Interviewer: The site has a glutamate on one strand, Glu in three-letter code, that the starting antibody holds with several hydrogen bonds and a salt bridge. It belongs to a T9SS type A sorting domain-containing protein from Bacteroidota.

The target sequence is: MPDTEDALNAFLGNGLFLVNLPKYFFDEELQFNLVNVAGERIWQNESVGQPSMIFEMGQIPTGFYILTVSSGKLKRSTLVLSNQGY

The starting antibody Fv is: VH: QVQLVQSGAEVAKPGTSVKLSCKASGYDGTNFIFQWVKQRPGQGLEWIGTIRTRSDRPGYAQKFQGKATLTADKSSKTVYMHLSSLASEDSAVYYCARATNQAGKIKLYWGQGTSVTVSS VL: DIVMTQSHLSMSTSLGDPVSITCKASQDVDVWLAWYQQKPGQSPRRLIYSYDGLAIGVPDRFTGSGAGTDFTFTISSVQAEDLAVYYCQQSLPKGKTFGGGTKLEIK

Computed backbone of the complex, before any changes:
Amino acid sequence: MPDTEDALNAFLGNGLFLVNLPKYFFDEELQFNLVNVAGERIWQNESVGQPSMIFEMGQIPTGFYILTVSSGKLKRSTLVLSNQGY
Amino acid sequence: QVQLVQSGAEVAKPGTSVKLSCKASGYDGTNFIFQWVKQRPGQGLEWIGTIRTRSDRPGYAQKFQGKATLTADKSSKTVYMHLSSLASEDSAVYYCARATNQAGKIKLYWGQGTSVTVSS
Amino acid sequence: DIVMTQSHLSMSTSLGDPVSITCKASQDVDVWLAWYQQKPGQSPRRLIYSYDGLAIGVPDRFTGSGAGTDFTFTISSVQAEDLAVYYCQQSLPKGKTFGGGTKLEIK
């Protein structure tokens, strides 16, 4: 039974993008997509999954974004709120 | 630094099999993602498959299902590729590569390659 | 399988000149396209990932562009150490495929 900390969640703030991965993404080749509410891709990346990941992102306007993380078999999405805008 | 050392060259007869190895060193973790790539003389690269030592589950390109079998030994940081029913088209250099992260991006470390020659 | 096609088997250029190598995918691969360099007698080296992302330690004279099915790899000013075969690869985790390669030569 997965616990509440075994979910995809992420934070955008102060030029950093923090992503916490569920266990089934650990040590997997992962593809990351971050899109704004208009569906425009603003960032993509490929990484090996680790429990907690940090990416340098630069300034991102305040608003809602959708992070999608996928492997060849599995895809998960989460809503991300940017708090960098004033 | 991470280093990958592959096993030595193989000369084999048609219909036999070989087992190649790829060992990681200079690294403090036990969980690895390894890929294998084939290159026939004078030809391009072909992806064979990937094995994840954490899950011990390989994935293969369709062309190599039944030909290649990937296994891993976590304690020795070594992965293996078994090639069965060798034929002339299996004569090639075989590369292993390890995927990891550096500054949030995938970094690939390559072995030196292992030459397999299938001679009748 | 997704077929990756590099229409030129070889290309000739002069030192200091720009060069571009093209790659076409048989299906939409979105942005998940990599470029590799292989010098004679050496293992491959990944230069570009995610169609335009520069791999760590790769000089910025190398660039990638495109999306979907049509991709281009560019060297802005060719140097002697750039003589190699260049391969595109669709990098989807479940089944990767390489292009046939394009050999870069100096006139």

Numbering is sequential along each chain. How are these designs judged?

Designer: Every structure and binding outcome here is computed, not measured. That glutamate is target Glu46, held by light Arg46, Ser50 and Ser91 and heavy Ile106. Nearby, heavy arginines pair with target Asp27 and Glu28. Each design is compared with the template, the best so far.

Interviewer: Suppose we introduce heavy G104N. What happens to binding?

Designer: Predicted binding stays put. In CDR-H3, Asn104 keeps glycine's backbone hydrogen bonds to target Asn45 and Ser47, bonds to the Ile54 backbone and touches Phe55. Small light-chain losses may offset those gains.

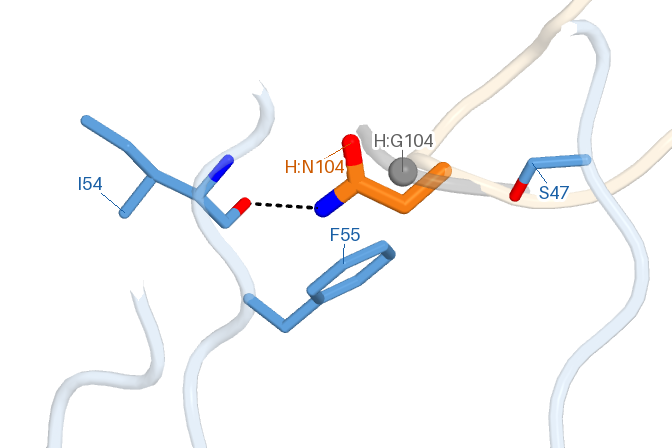
Heavy G104N near target Ser47, Ile54 and Phe55, with old side chains gray, new ones orange and target residues blue. Here and below, any dashes link polar atoms that lie close in one sampled model; the description keeps to bonds found in a majority of the models.

Interviewer: Would heavy A99G, N101K and G104R with light S50A mature affinity?

Designer: No, predicted affinity erodes sharply, and no reliable pose emerges. Heavy Asn101 and light Ser50 originally hydrogen-bond to target Val48 and Glu46. Replacing them may remove anchors, but no single mutation can be blamed.

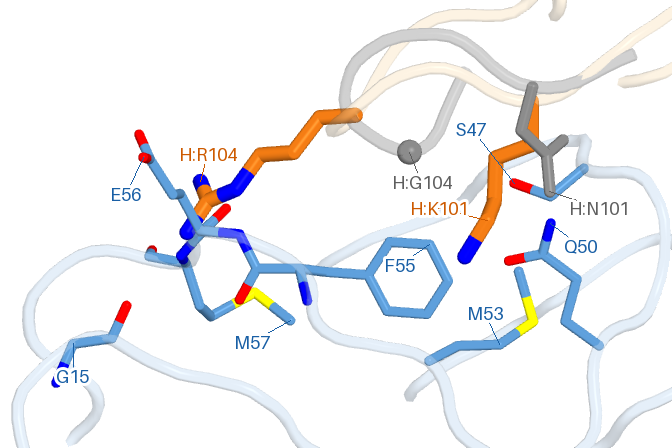
Heavy G104R and N101K laid onto the template's pose, near target Ser47, Gln50 and Phe55.

Interviewer: What does heavy T100I change about binding?

Designer: Nothing, by prediction. Thr100 only grazes target Val48, and isoleucine finds no lasting contact. Light Ser50 lets go of target Glu46 at no apparent cost.

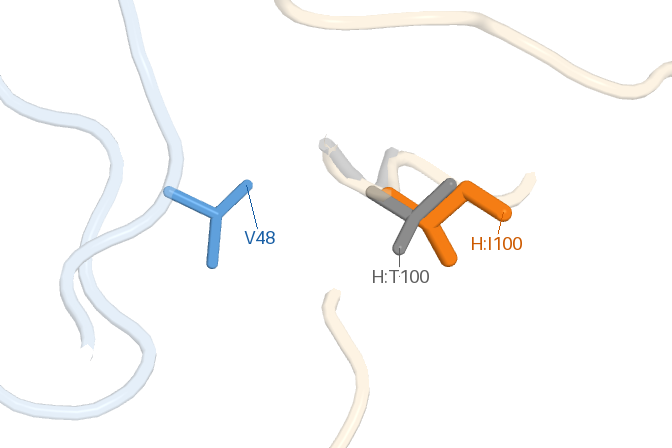
Heavy T100I with target Val48.

Interviewer: Is binding lower or higher after light S50N?

Designer: Neither; it is modelled as essentially the same. This CDR-L2 serine hydrogen-bonds to target Glu46, whereas asparagine merely brushes Gln44, Asn45 and Glu46. Those bonds appear dispensable, perhaps because the glutamate has other partners.

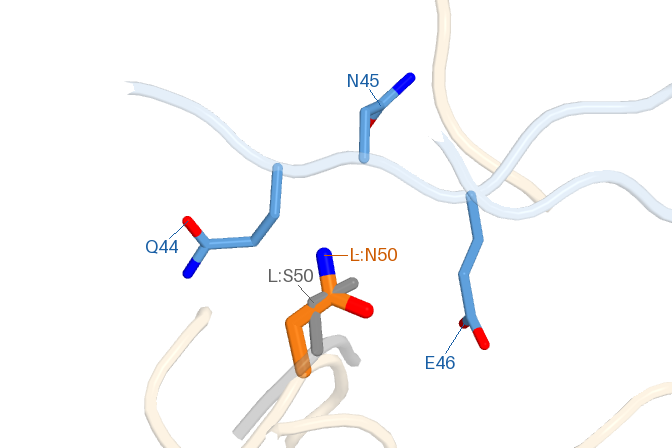
Light S50N beside target Gln44, Asn45 and Glu46.

Interviewer: What does light P93D do to the strength of the complex?

Designer: It is predicted to strengthen it, and becomes the template. In CDR-L3, Pro93 rests against target Gln31, Ser71 and Gly72, while aspartate has no stable partner. The pose shifts: heavy Arg52 bonds to the target Asp27 backbone, heavy Asn101 bonds to Ser47 and heavy Ile106 reaches Glu29, while light Asp30 leaves Arg41. The benefit probably comes from this repositioning.

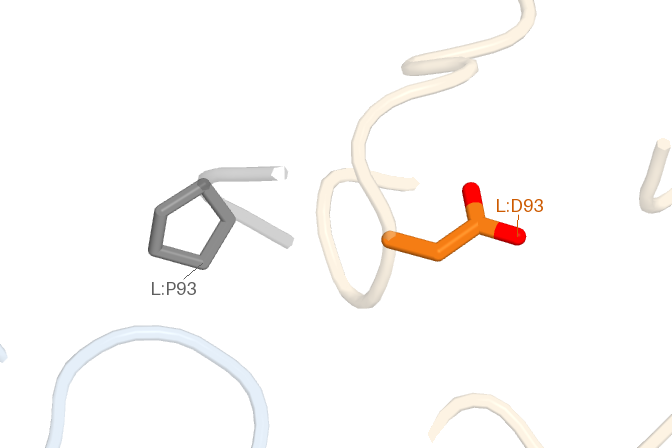
Light P93D, with the old binder laid onto the new pose.

Interviewer: What happens with heavy R52A, T100V and I106A plus light L92Y?

Designer: Predicted binding decreases. Heavy Ala52 loses the salt bridge to target Glu28, and heavy Ala106 keeps its backbone bond to Glu46 but loses most of isoleucine's packing. Heavy Val100 still only skims Val48. Light Tyr92 adds a backbone bond to target Lys73, which the losses seem to outweigh.

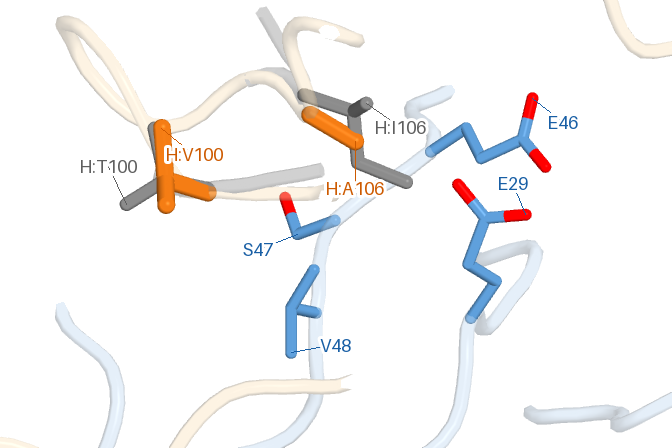
Heavy I106A and T100V near target Glu29, Glu46, Ser47 and Val48.

Interviewer: Would heavy A99L count as affinity-maturing?

Designer: Yes, it improves computed affinity and joins the template. Alanine scarcely reaches target Glu29 and Val48, whereas leucine lies against Glu29, and light Lys96 regains a salt bridge to that glutamate. The larger side chain plausibly fills spare room and steadies the charge pair.

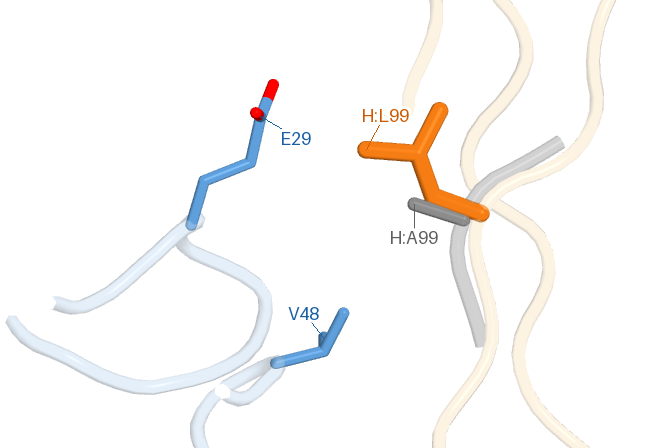
Heavy A99L beside target Glu29 and Val48.

Interviewer: And a verdict on heavy G104R on its own?

Designer: Decline, in the prediction. Like asparagine earlier, arginine keeps the backbone bonds and reaches target Ile54 and Phe55, but heavy Asn101 loses its hydrogen bond to Ser47. Arginine's bulk or charge may suit this spot less well, though the contacts don't settle it.

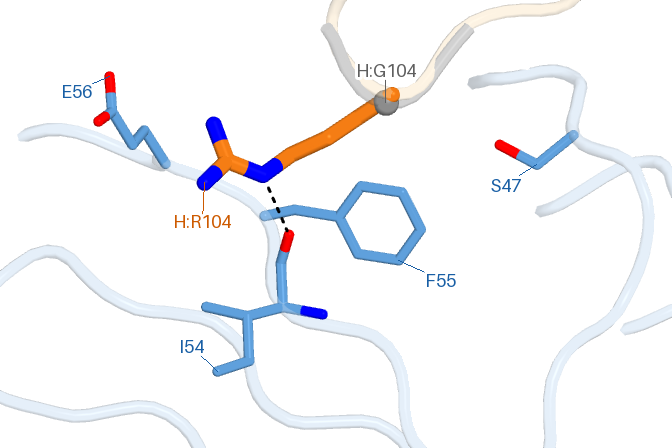
Heavy G104R near target Ser47, Ile54, Phe55 and Glu56.

Interviewer: Is binding lower or higher after heavy G29S with light V31E, W32N and L92Y?

Designer: Higher, as modelled, so all four carry forward. In CDR-L1, light Asn32 gives up tryptophan's broad packing but keeps the bond to the target Gly72 backbone. Light Tyr92 pairs backbones with target Lys73. Light Glu31 trades valine's contact with Gln31 for a faint one with Asn33, and heavy residue 29 stays uninvolved. A better fit against the Gly72 loop is plausible, but the credit belongs to the group.

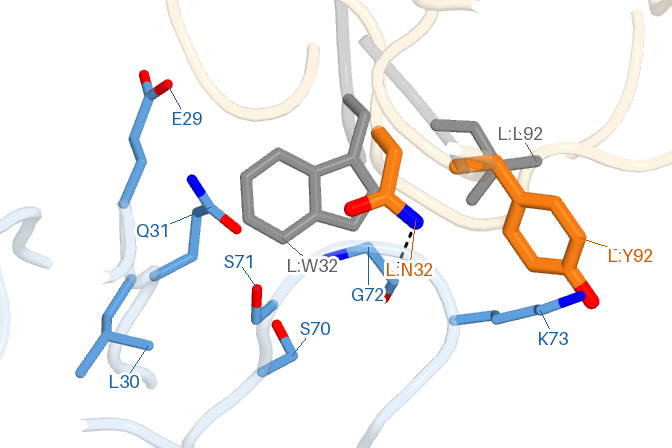
Light W32N and L92Y near target Gln31, Gly72 and Lys73.

Interviewer: What does heavy I33L do to the complex?

Designer: Nothing notable to its predicted strength, so isoleucine stays. Both residues touch target Val48, with leucine exchanging Asp27 for Glu29. This CDR-H1 position seems to accept either hydrophobic shape.

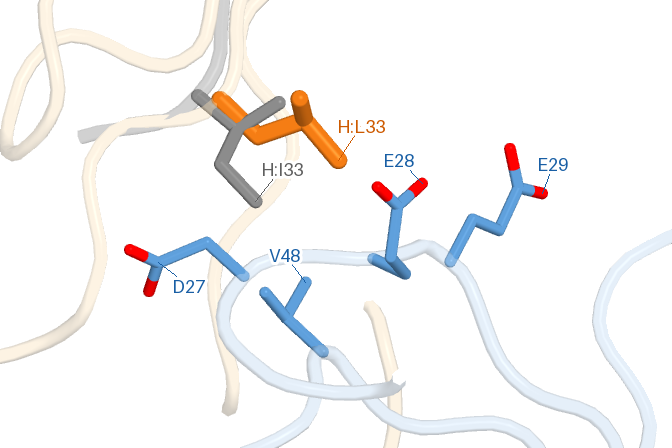
Heavy I33L among target Asp27, Glu28, Glu29 and Val48.

Interviewer: Suppose we introduce light D30T. What happens?

Designer: Computed binding holds steady. Asp30 now forms a salt bridge with target Lys75, which threonine hardly touches. That pair may be too exposed to water to contribute much.

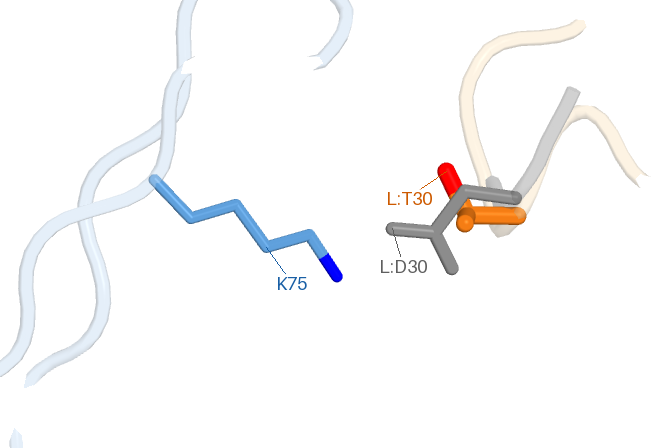
Light D30T beside target Lys75.

Interviewer: Would heavy A103G mature affinity?

Designer: No, predicted affinity stays flat. Neither residue holds on to the target. Heavy Arg57 loses its salt bridge to target Glu28, apparently without penalty.

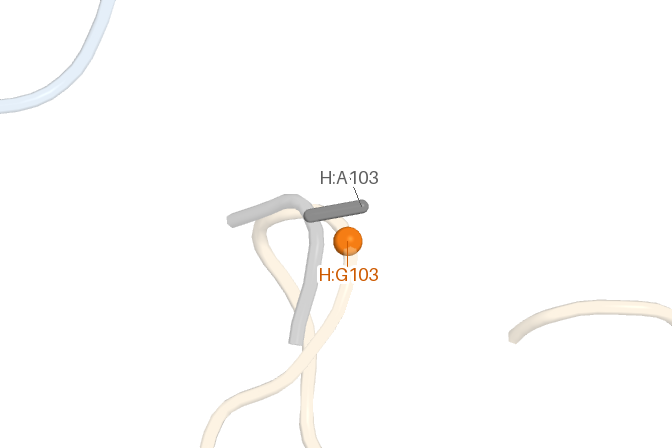
Heavy A103G, with no target residue close enough to draw.

Interviewer: How would you sum up heavy I106Y with light Y49N, D52Q and Y92E?

Designer: A steep predicted decline. Heavy Tyr106 no longer contacts target Glu29 or Val48. Light Asn49 retains only Glu46 of the stretch that tyrosine covers from Gln44 onward, and light Gln52 loses aspartate's links to Arg41 and Gln44. Light Glu92 keeps the Lys73 contacts, but light Arg46 releases target Glu46. The damage probably centres on that strand.

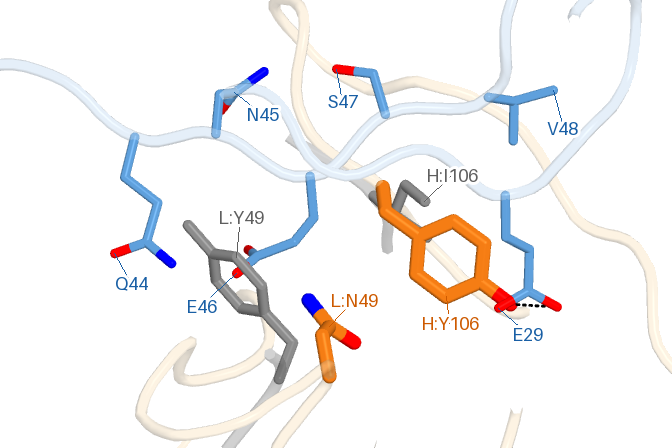
Heavy I106Y and light Y49N near target Glu29 and Gln44 through Val48.

Interviewer: Lower or higher after heavy I106E with light D30A, S50L and D52G?

Designer: Far lower, by prediction. Heavy Glu106 loses all of isoleucine's contacts, possibly repelled by target Glu29 and Glu46. Light Ala30 and Gly52 drop the salt bridges to Lys75 and Arg41, while light Leu50 keeps Gln31 and adds a backbone bond to Gln44. Since D30T is tolerated, I suspect heavy 106 and light 52 more.

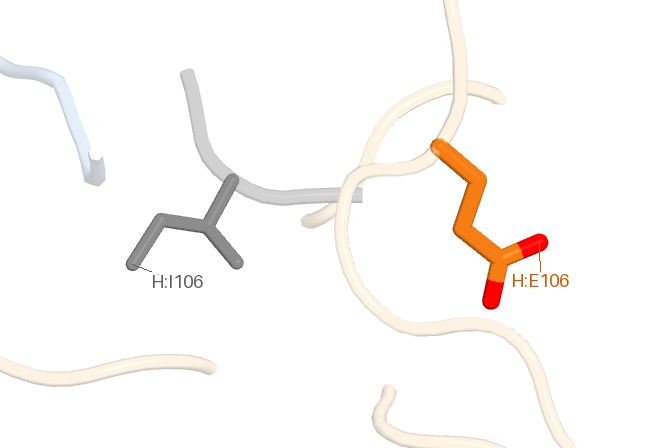
Heavy I106E, with the old binder laid onto the new pose.

Interviewer: What does light K96R do to the strength of the complex?

Designer: Little is expected to change, and lysine stays. Arginine preserves the salt bridge to target Glu29, so either positive side chain appears to serve.

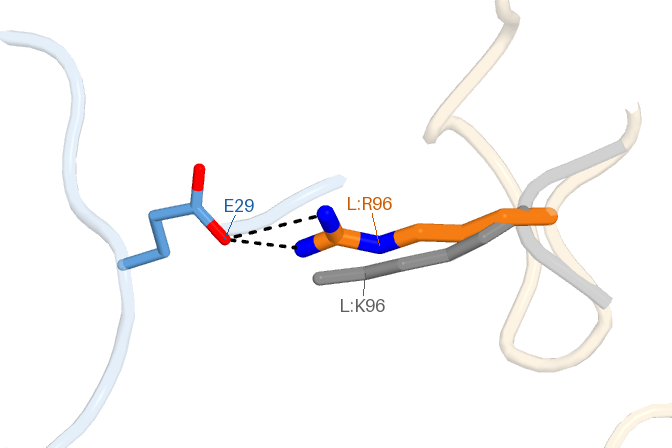
Light K96R beside target Glu29.

Interviewer: What happens with heavy R54L and N101R plus light Y51F and Y92P?

Designer: Predicted binding falls heavily, leaving no dependable pose. In the template, heavy Arg54 pairs with target Asp27, heavy Asn101 bonds to Ser47 and Val48, and light Tyr51 grazes Arg41. Leucine has no charge, and proline lacks the backbone NH that light Tyr92 may offer Lys73. Several anchors are probably lost together.

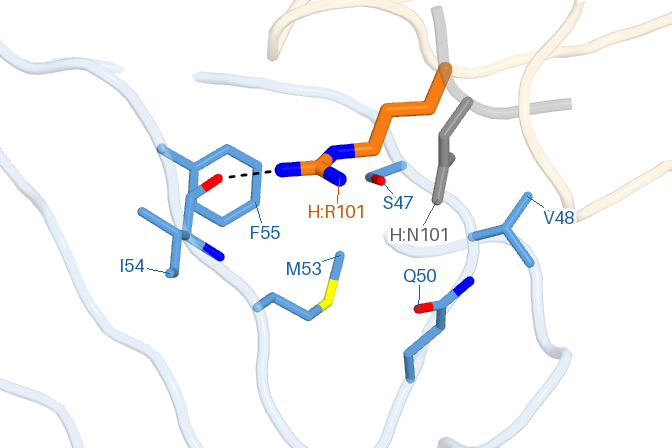
Heavy N101R near target Ser47, Val48, Gln50 and Met53.

Interviewer: Would heavy I33V, R52A and I106A with light S91F mature affinity?

Designer: No, computed affinity drops a long way. Heavy Val33 and Ala106 both lose target Val48, and heavy Ala52 loses Glu28. The salt bridges of heavy Arg57 and light Lys96 also go. Light Phe91 gains contact with target Gln31, but that seemingly cannot compensate.

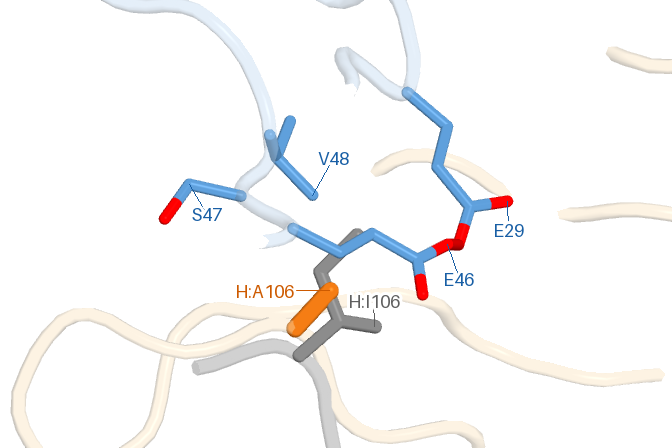
Heavy I106A near target Glu29, Glu46, Ser47 and Val48.

Interviewer: Which design comes out best overall?

Designer: The one carrying heavy G29S and A99L with light V31E, W32N, L92Y and P93D. It is predicted to bind far better than the start, with a confidently modelled interface.

Its sequence is: VH: QVQLVQSGAEVAKPGTSVKLSCKASGYDSTNFIFQWVKQRPGQGLEWIGTIRTRSDRPGYAQKFQGKATLTADKSSKTVYMHLSSLASEDSAVYYCARLTNQAGKIKLYWGQGTSVTVSS VL: DIVMTQSHLSMSTSLGDPVSITCKASQDVDENLAWYQQKPGQSPRRLIYSYDGLAIGVPDRFTGSGAGTDFTFTISSVQAEDLAVYYCQQSYDKGKTFGGGTKLEIK

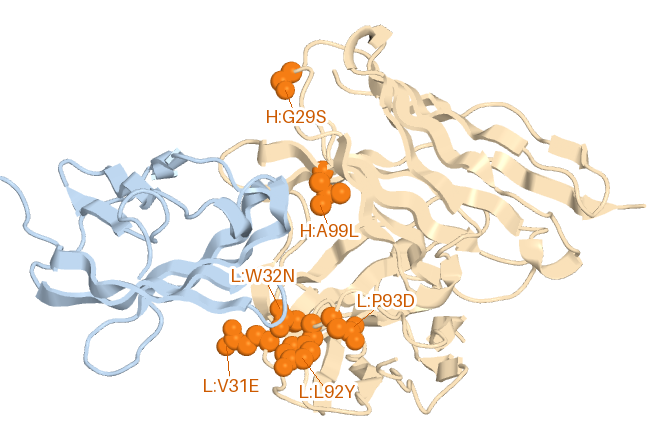
The final complex, with the target pale blue, the binder pale orange and the changed side chains as orange spheres.

Interviewer: So what does this target want from a binder?

Designer: The predictions favor positive side chains facing its acidic residues: heavy Arg54 at Asp27, heavy Arg52 at Glu28, light lysine or arginine 96 at Glu29, and light Arg46 at Glu46. Between them, they favor aliphatic packing from heavy Leu99, Ile106 and isoleucine or leucine at 33, around target Glu29 and Val48.

Along the target strand from Gln44 to Val48, the favored design has hydrogen bonds from heavy Asn101 and the Gly104 backbone, light Tyr49 as a flat cover, and light Asp52 bridging to Arg41. Light Asn32 and Tyr92 hold the backbone of target Gly72 and Lys73, and light 93 does better as aspartate than proline.

Avoid arginine at heavy 104. Be wary of replacing heavy Arg52, Asn101 or Ile106: every design that does so is predicted to bind worse, although always alongside other mutations. Heavy 100 and 103 and light 30 and 50 each tolerate a substitution but show no predicted gain from it.